Designing a minibinder against a bacterial PTS fructose transporter subunit IIA

The target was subunit IIA of a bacterial fructose transporter, part of the phosphotransferase system (PTS), which couples sugar uptake to phosphorylation. The site was a patch of helices and loops, and the binder was a 65-residue helical miniprotein. All structures and binding outcomes described here were computed, not measured.

Target sequence: MSVLLNTELTNVNAEAADRDQVLTAMAHQLDESGVTNAGFLEALLKREENYPTGLPISGGVAIPHTDPQYVTRDALAVTTLRTPVLFGQMGGSEEDEVSVSVVILMALSNADDHLSMLQNIVKSIQDGDLMKTIRNAAEPEEIVSLVRAMIPSDTEAA

Starting binder sequence: MTLYERSLDLLKNGVTDKQLIEIVAAFRELVYRYERDPNVSAKDRREAREAFDLAKKVLRRKQNQ

The predicted pose of the binder on its target:
Amino acid sequence: MSVLLNTELTNVNAEAADRDQVLTAMAHQLDESGVTNAGFLEALLKREENYPTGLPISGGVAIPHTDPQYVTRDALAVTTLRTPVLFGQMGGSEEDEVSVSVVILMALSNADDHLSMLQNIVKSIQDGDLMKTIRNAAEPEEIVSLVRAMIPSDTEAA
Amino acid sequence: MTLYERSLDLLKNGVTDKQLIEIVAAFRELVYRYERDPNVSAKDRREAREAFDLAKKVLRRKQNQ
């Protein structure tokens, strides 16, 4: 199964008041693309609240996701934020927050592929030059190209 | 050696900052999944929580330095 990643799921220099506003907008885009089941947004917000994904690396990155049962087709949504938004820190205490500039929302329908995708994204977002290029991109097409490179799509080389 | 076993070894014997972030993310996901899967044994759930707790302790220590 290929991962849906396109300009309709990508937002450049977005403005948002808080974490939940960012996640709500991105979940709406996924729903419009037909890749999520009912309850996806509620589950996403609950999971991010209880298991935050903010990482204080590369200018602040969050990688929110929720259970495969809420996803019908694999997809990635990406938002770069004009003004950073606070997320809870992955592996931190309730008081630990991260100023996040890039959000990569993972919609994955297969639990077994979940860890592999997470690992690839986590490795890629630790590249500071790559993430700076993403943050500074003026066009969604550039972000799509850069994020697609985070996904090891060996089948396309056939 | 499994990715889980290699990760524990790194946490105990020396882990780079980049490896630590990867391990934290992986163990967080493992705990989340195991706590919600009724087919996972109590032993495996406990071990996953302990692994994640260790990763969190290492992360906090590096952040305080």

On the target, the site included a polar cluster of Arg47, Tyr51, His65 and Asp67, a loop from Gln89 to Gly92, and a helix running from Ala111 to Gln126. The binder laid its second helix across this patch, with its third helix beside the target's Gly91. Each candidate was made from the current lead, initially the starting design, and compared with it.

The first candidate changed binder arginine 60 to tryptophan. Arg60, in the third helix, formed a salt bridge with the target's Asp96. Relative to the current lead, the edit made the predicted interaction far weaker. The model could no longer place the binder reliably. The salt bridge may have mattered in this early design, or the bulky ring may have fitted poorly beside the target loop.

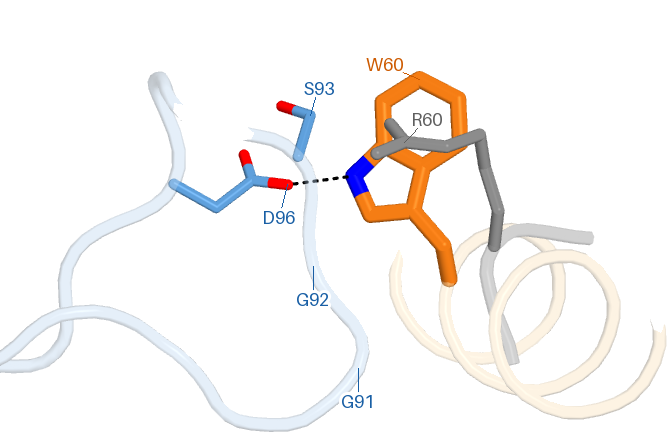
Arginine 60 to tryptophan near target Gly91, Ser93 and Asp96, with the old side chain gray, the new one orange and target residues blue. Here and below, any dashes link polar atoms that lie close in one sampled model; a bond that most other predictions lack is treated as absent in the text.

The next edit was glutamate 29 to lysine, in the binder's second helix. Glu29 made a salt bridge with the target's Arg47 and hydrogen bonds to its His65 and His114. This variant's computed binding was much weaker than that of the current lead. No dependable pose emerged, plausibly because a positive charge now faced the target's arginine.

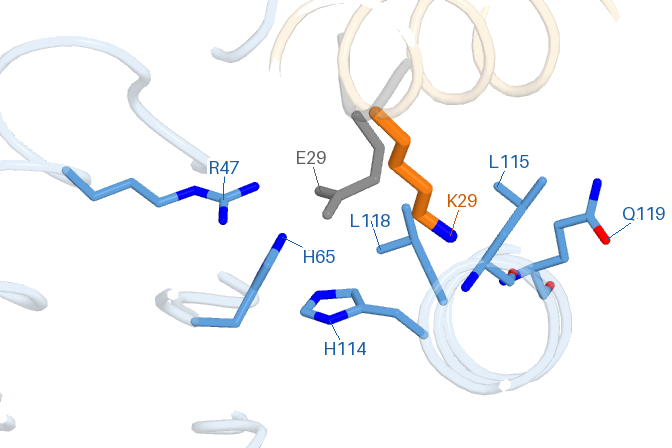
Glutamate 29 to lysine, laid onto the earlier pose, with target Arg47, His65 and His114.

One candidate combined leucine 3 to valine, glutamate 22 to aspartate and tyrosine 32 to methionine. Binder Leu3 grazed the target's Gln119, while Glu22 lay against its Val122 and Lys123 and hydrogen-bonded to Gln126. Binder Tyr32 rested on target Arg47, Tyr51 and Asp67, with a hydrogen bond to the aspartate. The variant probably bound far worse, according to the prediction. Its placement was uncertain. A shorter acid and the loss of the tyrosine ring could each have hurt, but the edits were not separated.

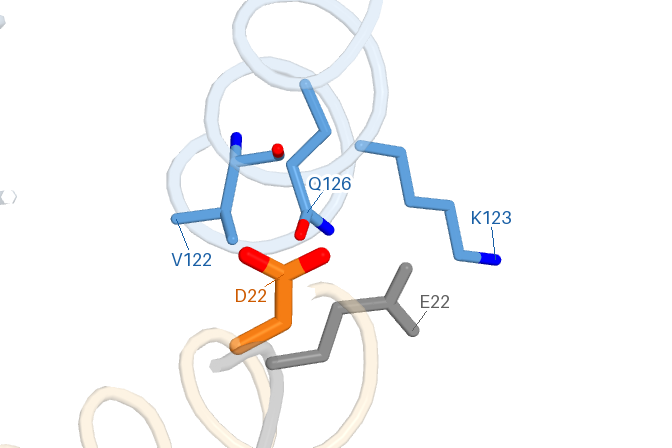
Glutamate 22 to aspartate, laid onto the earlier pose, with target Val122, Lys123 and Gln126.

Binder arginine 36 to phenylalanine replaced a second-helix residue that only brushed the target's Tyr51. Against the current lead, it weakened the modelled interaction greatly. Phe36 found no lasting contact, and the neighboring Glu35 lost its hydrogen bond to target Tyr51. These small changes did not explain so large a drop.

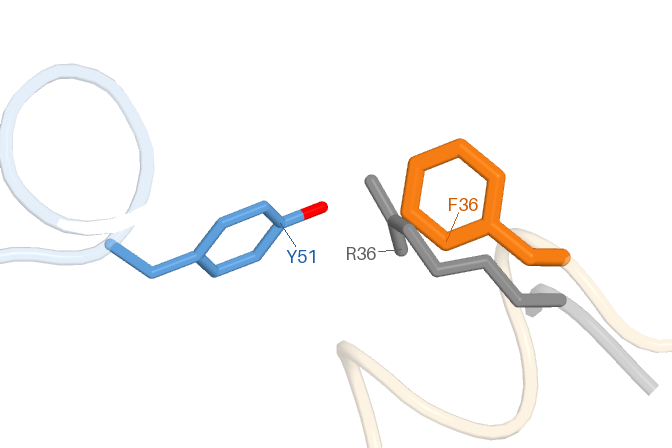
Arginine 36 to phenylalanine beside target Tyr51.

Leucine 3 to glutamine, lysine 56 to tyrosine and arginine 60 to asparagine came together. Binder Leu3 lay at the edge of target Gln119, Lys56 sat against target Gly91, and Arg60 paired with target Asp96. Predicted binding fell far below that of the current lead. The binder had no convincing pose. Removing positive charges near the target's Asp96 was a possible cause, though no single edit could be blamed.

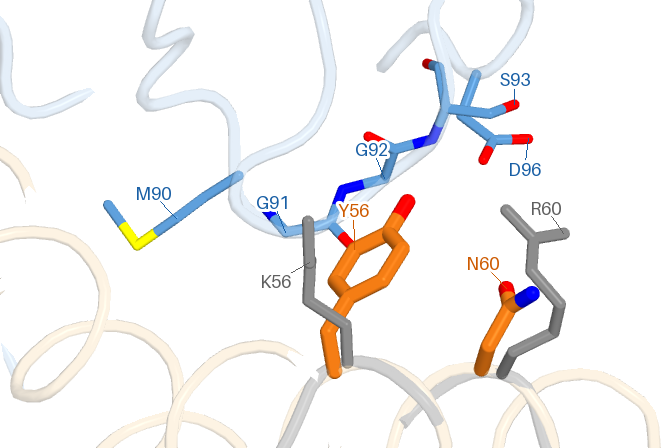
Lysine 56 to tyrosine and arginine 60 to asparagine, laid onto the earlier pose, near target Gly91 and Asp96.

Phenylalanine 52 to tryptophan enlarged a ring in the binder's third helix that lay on the target's Gly91. The model indicated that this variant probably bound better, and it became the current lead. Trp52 stayed on Gly91, and binder Glu29 gained packing against target His65. Glycine leaves its backbone exposed, and the broader ring may have covered that flat surface more fully.

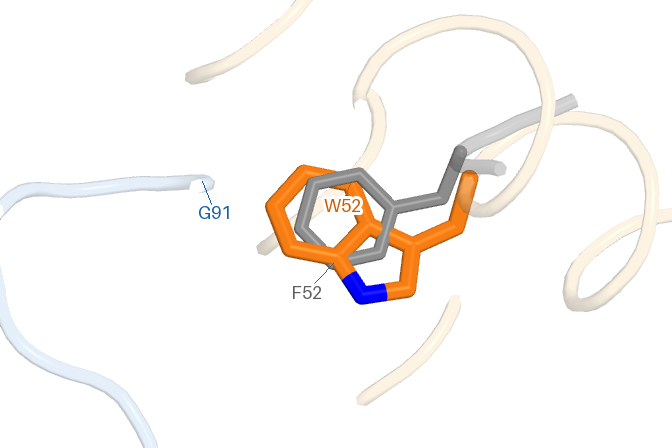
Phenylalanine 52 to tryptophan at target Gly91.

The following edit was arginine 28 to glutamine, in the binder's second helix. Arg28 lay against the target's Tyr51 and Met90, hydrogen-bonded to its His65 and Tyr51 backbone, and sat close to its Arg47. The edit strengthened the predicted interaction and was carried forward. Gln28 kept the packing on Tyr51 and hydrogen-bonded to the target's Pro52 backbone. Binder Glu22 gained a backbone hydrogen bond with target Gln119, while Glu29 lost its packing on target His65. A neutral amide likely relieved repulsion from Arg47 while still bonding to the loop.

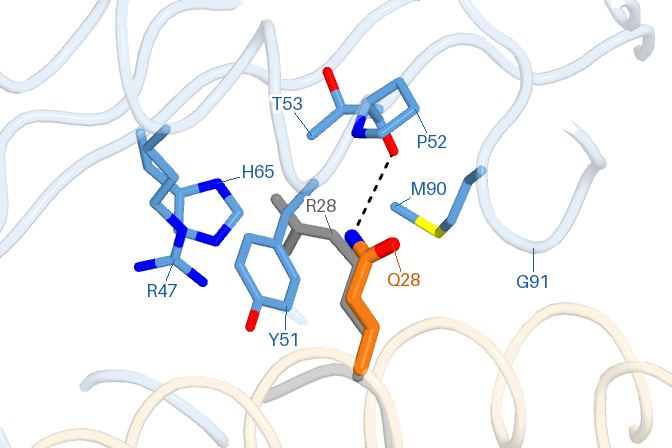
Arginine 28 to glutamine among target Arg47, Tyr51, Pro52, His65 and Met90.

Binder leucine 59 to histidine altered another third-helix residue resting on the target's Gly91. This variant's computed binding was weaker than the current lead's. His59 only skimmed target Gln89, Met90 and Gly91, although binder Ile21 gained contact with target Ile57. The polar ring seemed to cover the loop less snugly than leucine.

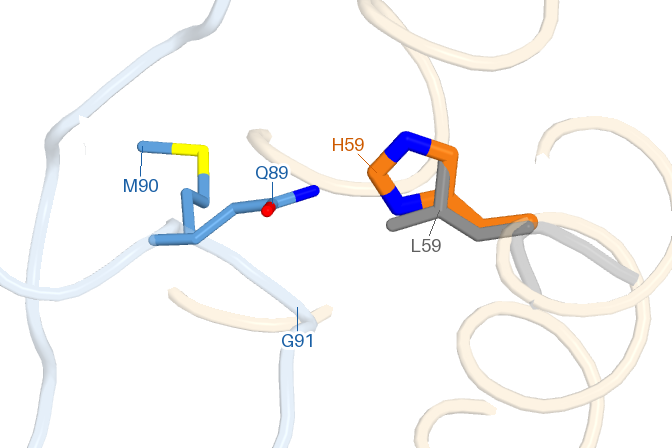
Leucine 59 to histidine beside target Gln89, Met90 and Gly91.

Lysine 56 to alanine shortened a nearby binder side chain that also lay on target Gly91. By prediction, the variant probably bound far worse. Ala56 still touched Gly91, but binder Leu59 came off it, and Glu22 lost its bond to target Gln119. New contacts, including hydrogen bonds from binder Gln28 and Arg60 to the target's backbone, did not compensate. Lysine's length or charge may have helped seat the third helix.

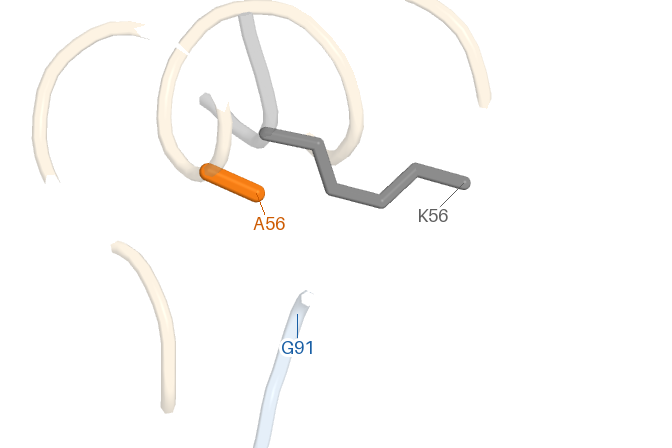
Lysine 56 to alanine at target Gly91.

Valine 40 to alanine fell in a binder loop with no regular target contact. It left the predicted interaction neither stronger nor weaker, so the current lead stayed. Ala40 was likewise clear of the target, which probably explained the tolerance.

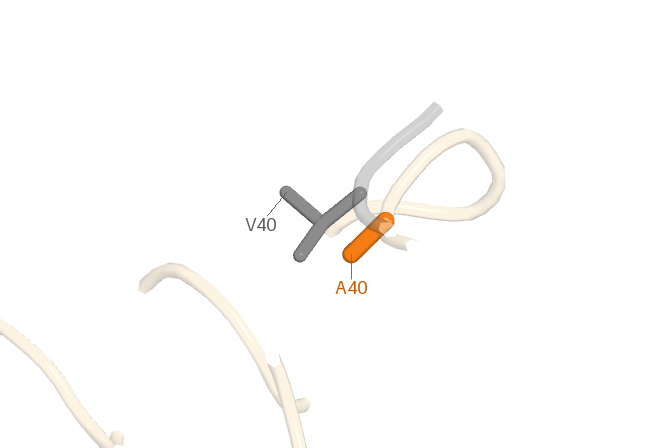
Valine 40 to alanine, with no target residue near enough to draw.

Another candidate joined valine 24 to leucine, glutamate 29 to histidine and glutamate 47 to glutamine. Binder Val24 lay on target Met90, Glu29 bonded to target Arg47 and His65, and the binder's Glu47 made no lasting contact. Modelled binding was stronger than that of the current lead, and all three edits were kept. Leu24 remained on Met90, and binder Gln47 stayed out of the interface. His29 hydrogen-bonded to target Arg47 and nestled against His114, Leu115 and Leu118. Binder Ile21, Ala25 and Gln28 gained packing on target Ile57, Val122 and Met90 respectively, while Glu22 lost its bond to target Gln119. Fuller packing plausibly outweighed the lost salt bridge, but no edit could be credited alone.

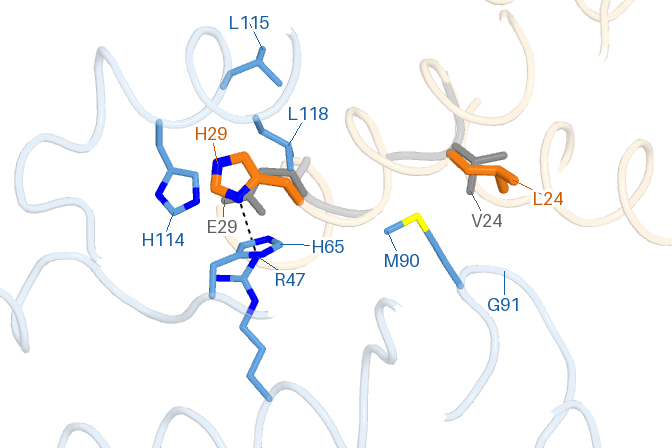
Glutamate 29 to histidine and valine 24 to leucine, with target Arg47, Met90, His114, Leu115 and Leu118.

Binder arginine 60 to lysine came next. In the current lead, Arg60 no longer held a steady target contact. The variant was predicted to bind about equally and was not adopted. Lys60 made no steady contact either, so there was apparently little to lose.

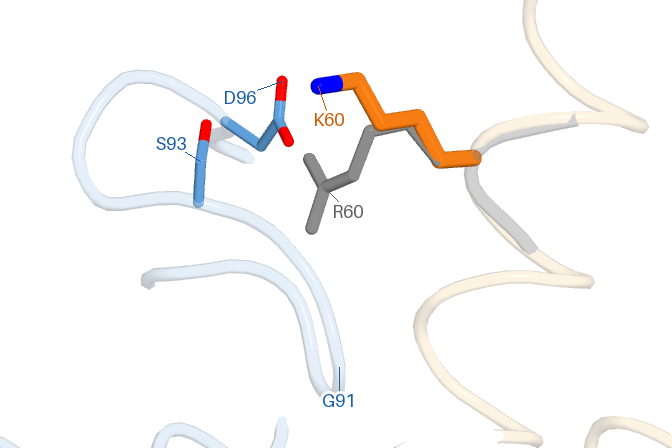
Arginine 60 to lysine near target Gly91, Ser93 and Asp96.

Glutamate 35 to alanine replaced a binder side chain that hydrogen-bonded to the target's Tyr51. The computed interaction was essentially unchanged, and the current lead stood. Ala35 did not engage the target. The lost bond probably contributed little, as is common where water can substitute.

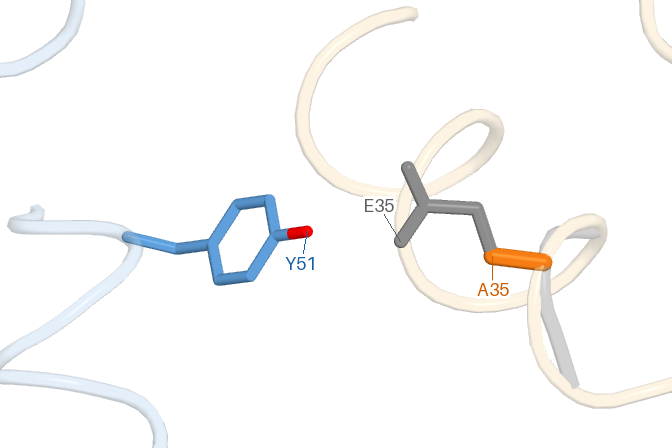
Glutamate 35 to alanine beside target Tyr51.

Arginine 60 to leucine removed the charge from a binder residue that still lacked a regular partner. Predicted binding was on par with the current lead, which was retained. Leu60 also stayed free of the target. Charge here seemed dispensable once the Asp96 salt bridge had gone.

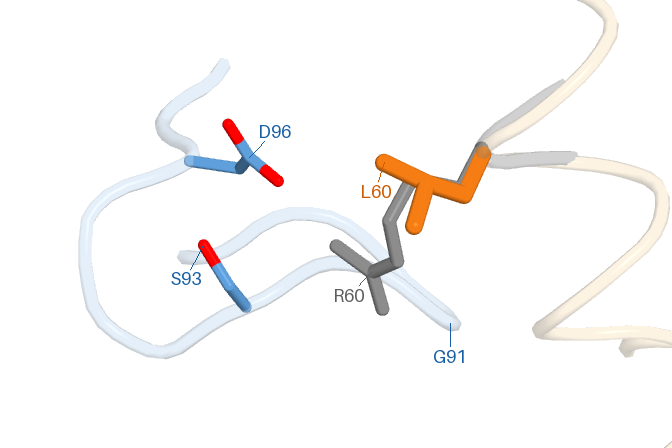
Arginine 60 to leucine near target Gly91, Ser93 and Asp96.

Binder tyrosine 32 to lysine replaced the ring that rested on target Arg47, Tyr51 and Asp67 and hydrogen-bonded to Asp67. In the model, this variant probably bound worse. Lys32 still touched Arg47 and Tyr51 but lost Asp67. Binder His29 lost its bond to target Arg47, and Glu22 and Gln28 came off target Val122 and Met90. A flexible, positive chain was likely a poor substitute for a flat ring beside an arginine.

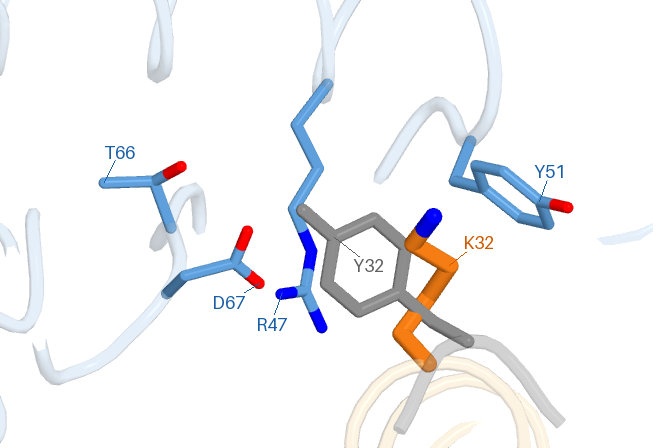
Tyrosine 32 to lysine among target Arg47, Tyr51 and Asp67.

Isoleucine 21 to valine trimmed a second-helix binder residue lying against the target's Leu55, Ile57 and Gln126. The predicted interaction was about as strong as the current lead's, and the edit was not kept. Val21 reached the same partners, suggesting that either branched, nonpolar side chain sufficed.

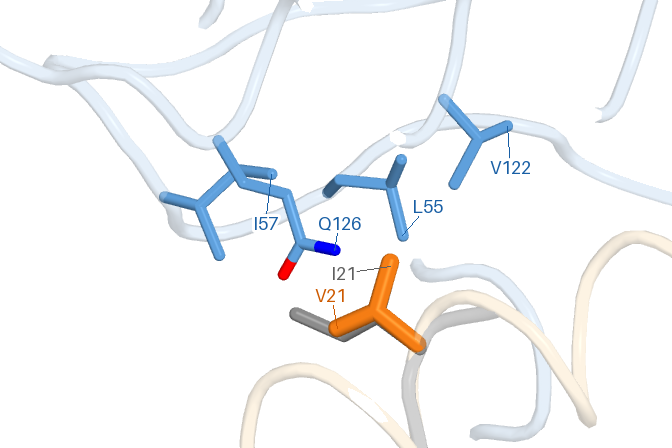
Isoleucine 21 to valine against target Leu55, Ile57 and Gln126.

Leucine 3 to tyrosine, lysine 18 to glutamine and lysine 56 to asparagine were tried together. Binder Leu3 grazed target Leu115 and Gln119, Lys18 met target Gln126 through packing and a backbone hydrogen bond, and Lys56 lay on target Gly91. Computed binding was far weaker than the current lead's. The new residues kept much the same contacts, and binder Gln28 gained a bond to the target's Tyr51 backbone. However, binder Ala25 and His29 lost packing on target Val122, Leu115 and Leu118. Losing Lys56 was a plausible cause, given the alanine result, but was not isolated here.

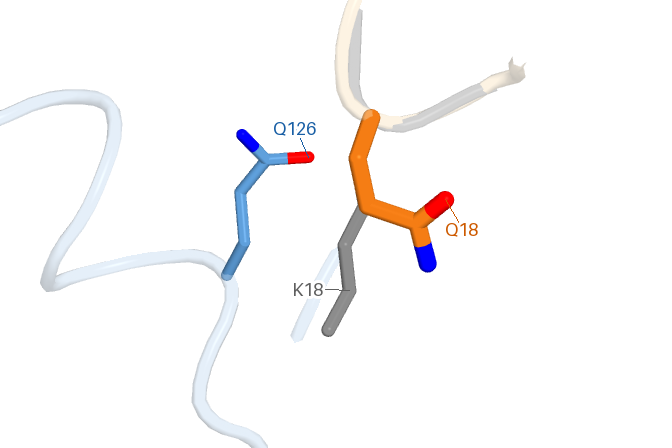
Lysine 18 to glutamine at target Gln126.

A further candidate combined leucine 30 to phenylalanine, lysine 56 to glutamate and arginine 60 to isoleucine. Binder Leu30 lay on target Leu115, Lys56 lay on target Gly91, and Arg60 had no steady partner. The variant was predicted to bind much worse. Phe30 and Glu56 kept those contacts, and Ile60 made none. Hydrogen bonds formed to target Tyr51 and Gln119, but those to Gln126 from binder Glu22 and to Arg47 from binder His29 disappeared, as did Ala25's packing on target Val122. Charge reversal at position 56 was a likely contributor, though the larger Phe30 could also have mattered.

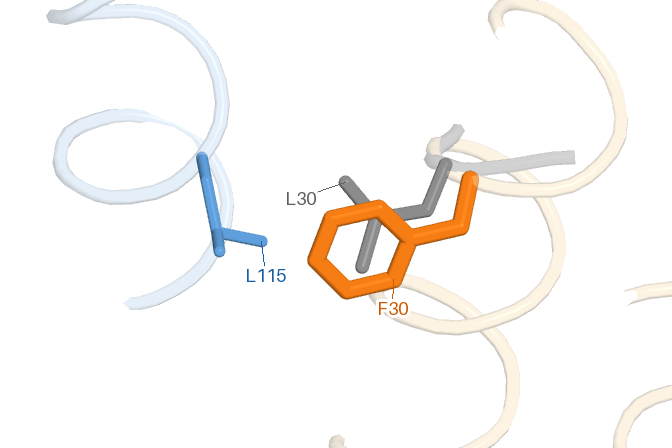
Leucine 30 to phenylalanine at target Leu115.

The best design carried valine 24 to leucine, arginine 28 to glutamine, glutamate 29 to histidine, glutamate 47 to glutamine and phenylalanine 52 to tryptophan. It was predicted to bind far better than the starting design, with a confidently modelled interface.

Final binder sequence: MTLYERSLDLLKNGVTDKQLIEILAAFQHLVYRYERDPNVSAKDRRQAREAWDLAKKVLRRKQNQ

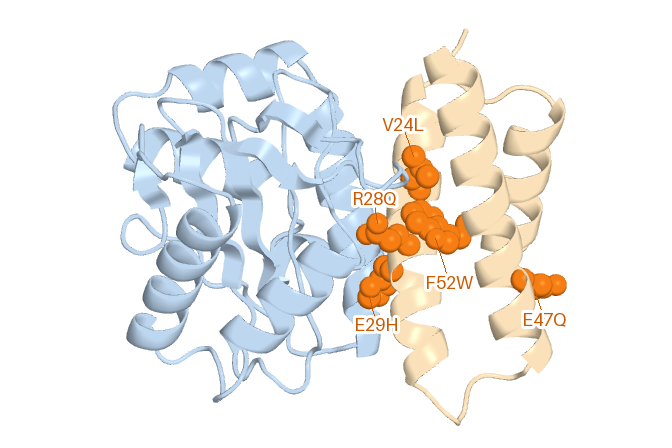
The final complex, with the target pale blue, the binder pale orange and side chains that differ from the start shown as orange spheres.

The predictions favored a binder whose second helix carried most of the interface. Nonpolar side chains at binder positions 21, 24, 25 and 30 covered the target's Leu55, Ile57, Met90, Leu115, Leu118 and Val122, while binder Lys18 and Glu22 held target Gln126. Around the target's Arg47 and Tyr51, the preferred binder residues were a neutral glutamine at 28, tyrosine at 32 and histidine at 29, the last tested only alongside other edits. Over the target's Gly91, the third helix did best with a broad ring at 52, lysine at 56 and leucine at 59.

Binder positions 35 and 40 tolerated alanine, and position 60 accepted lysine or leucine in the later lead, although tryptophan there fared badly at the start. The predictions argued against phenylalanine at 36, histidine at 59, replacing Lys56, and positive charge at 28, 29 or 32, where the binder faced the target's Arg47.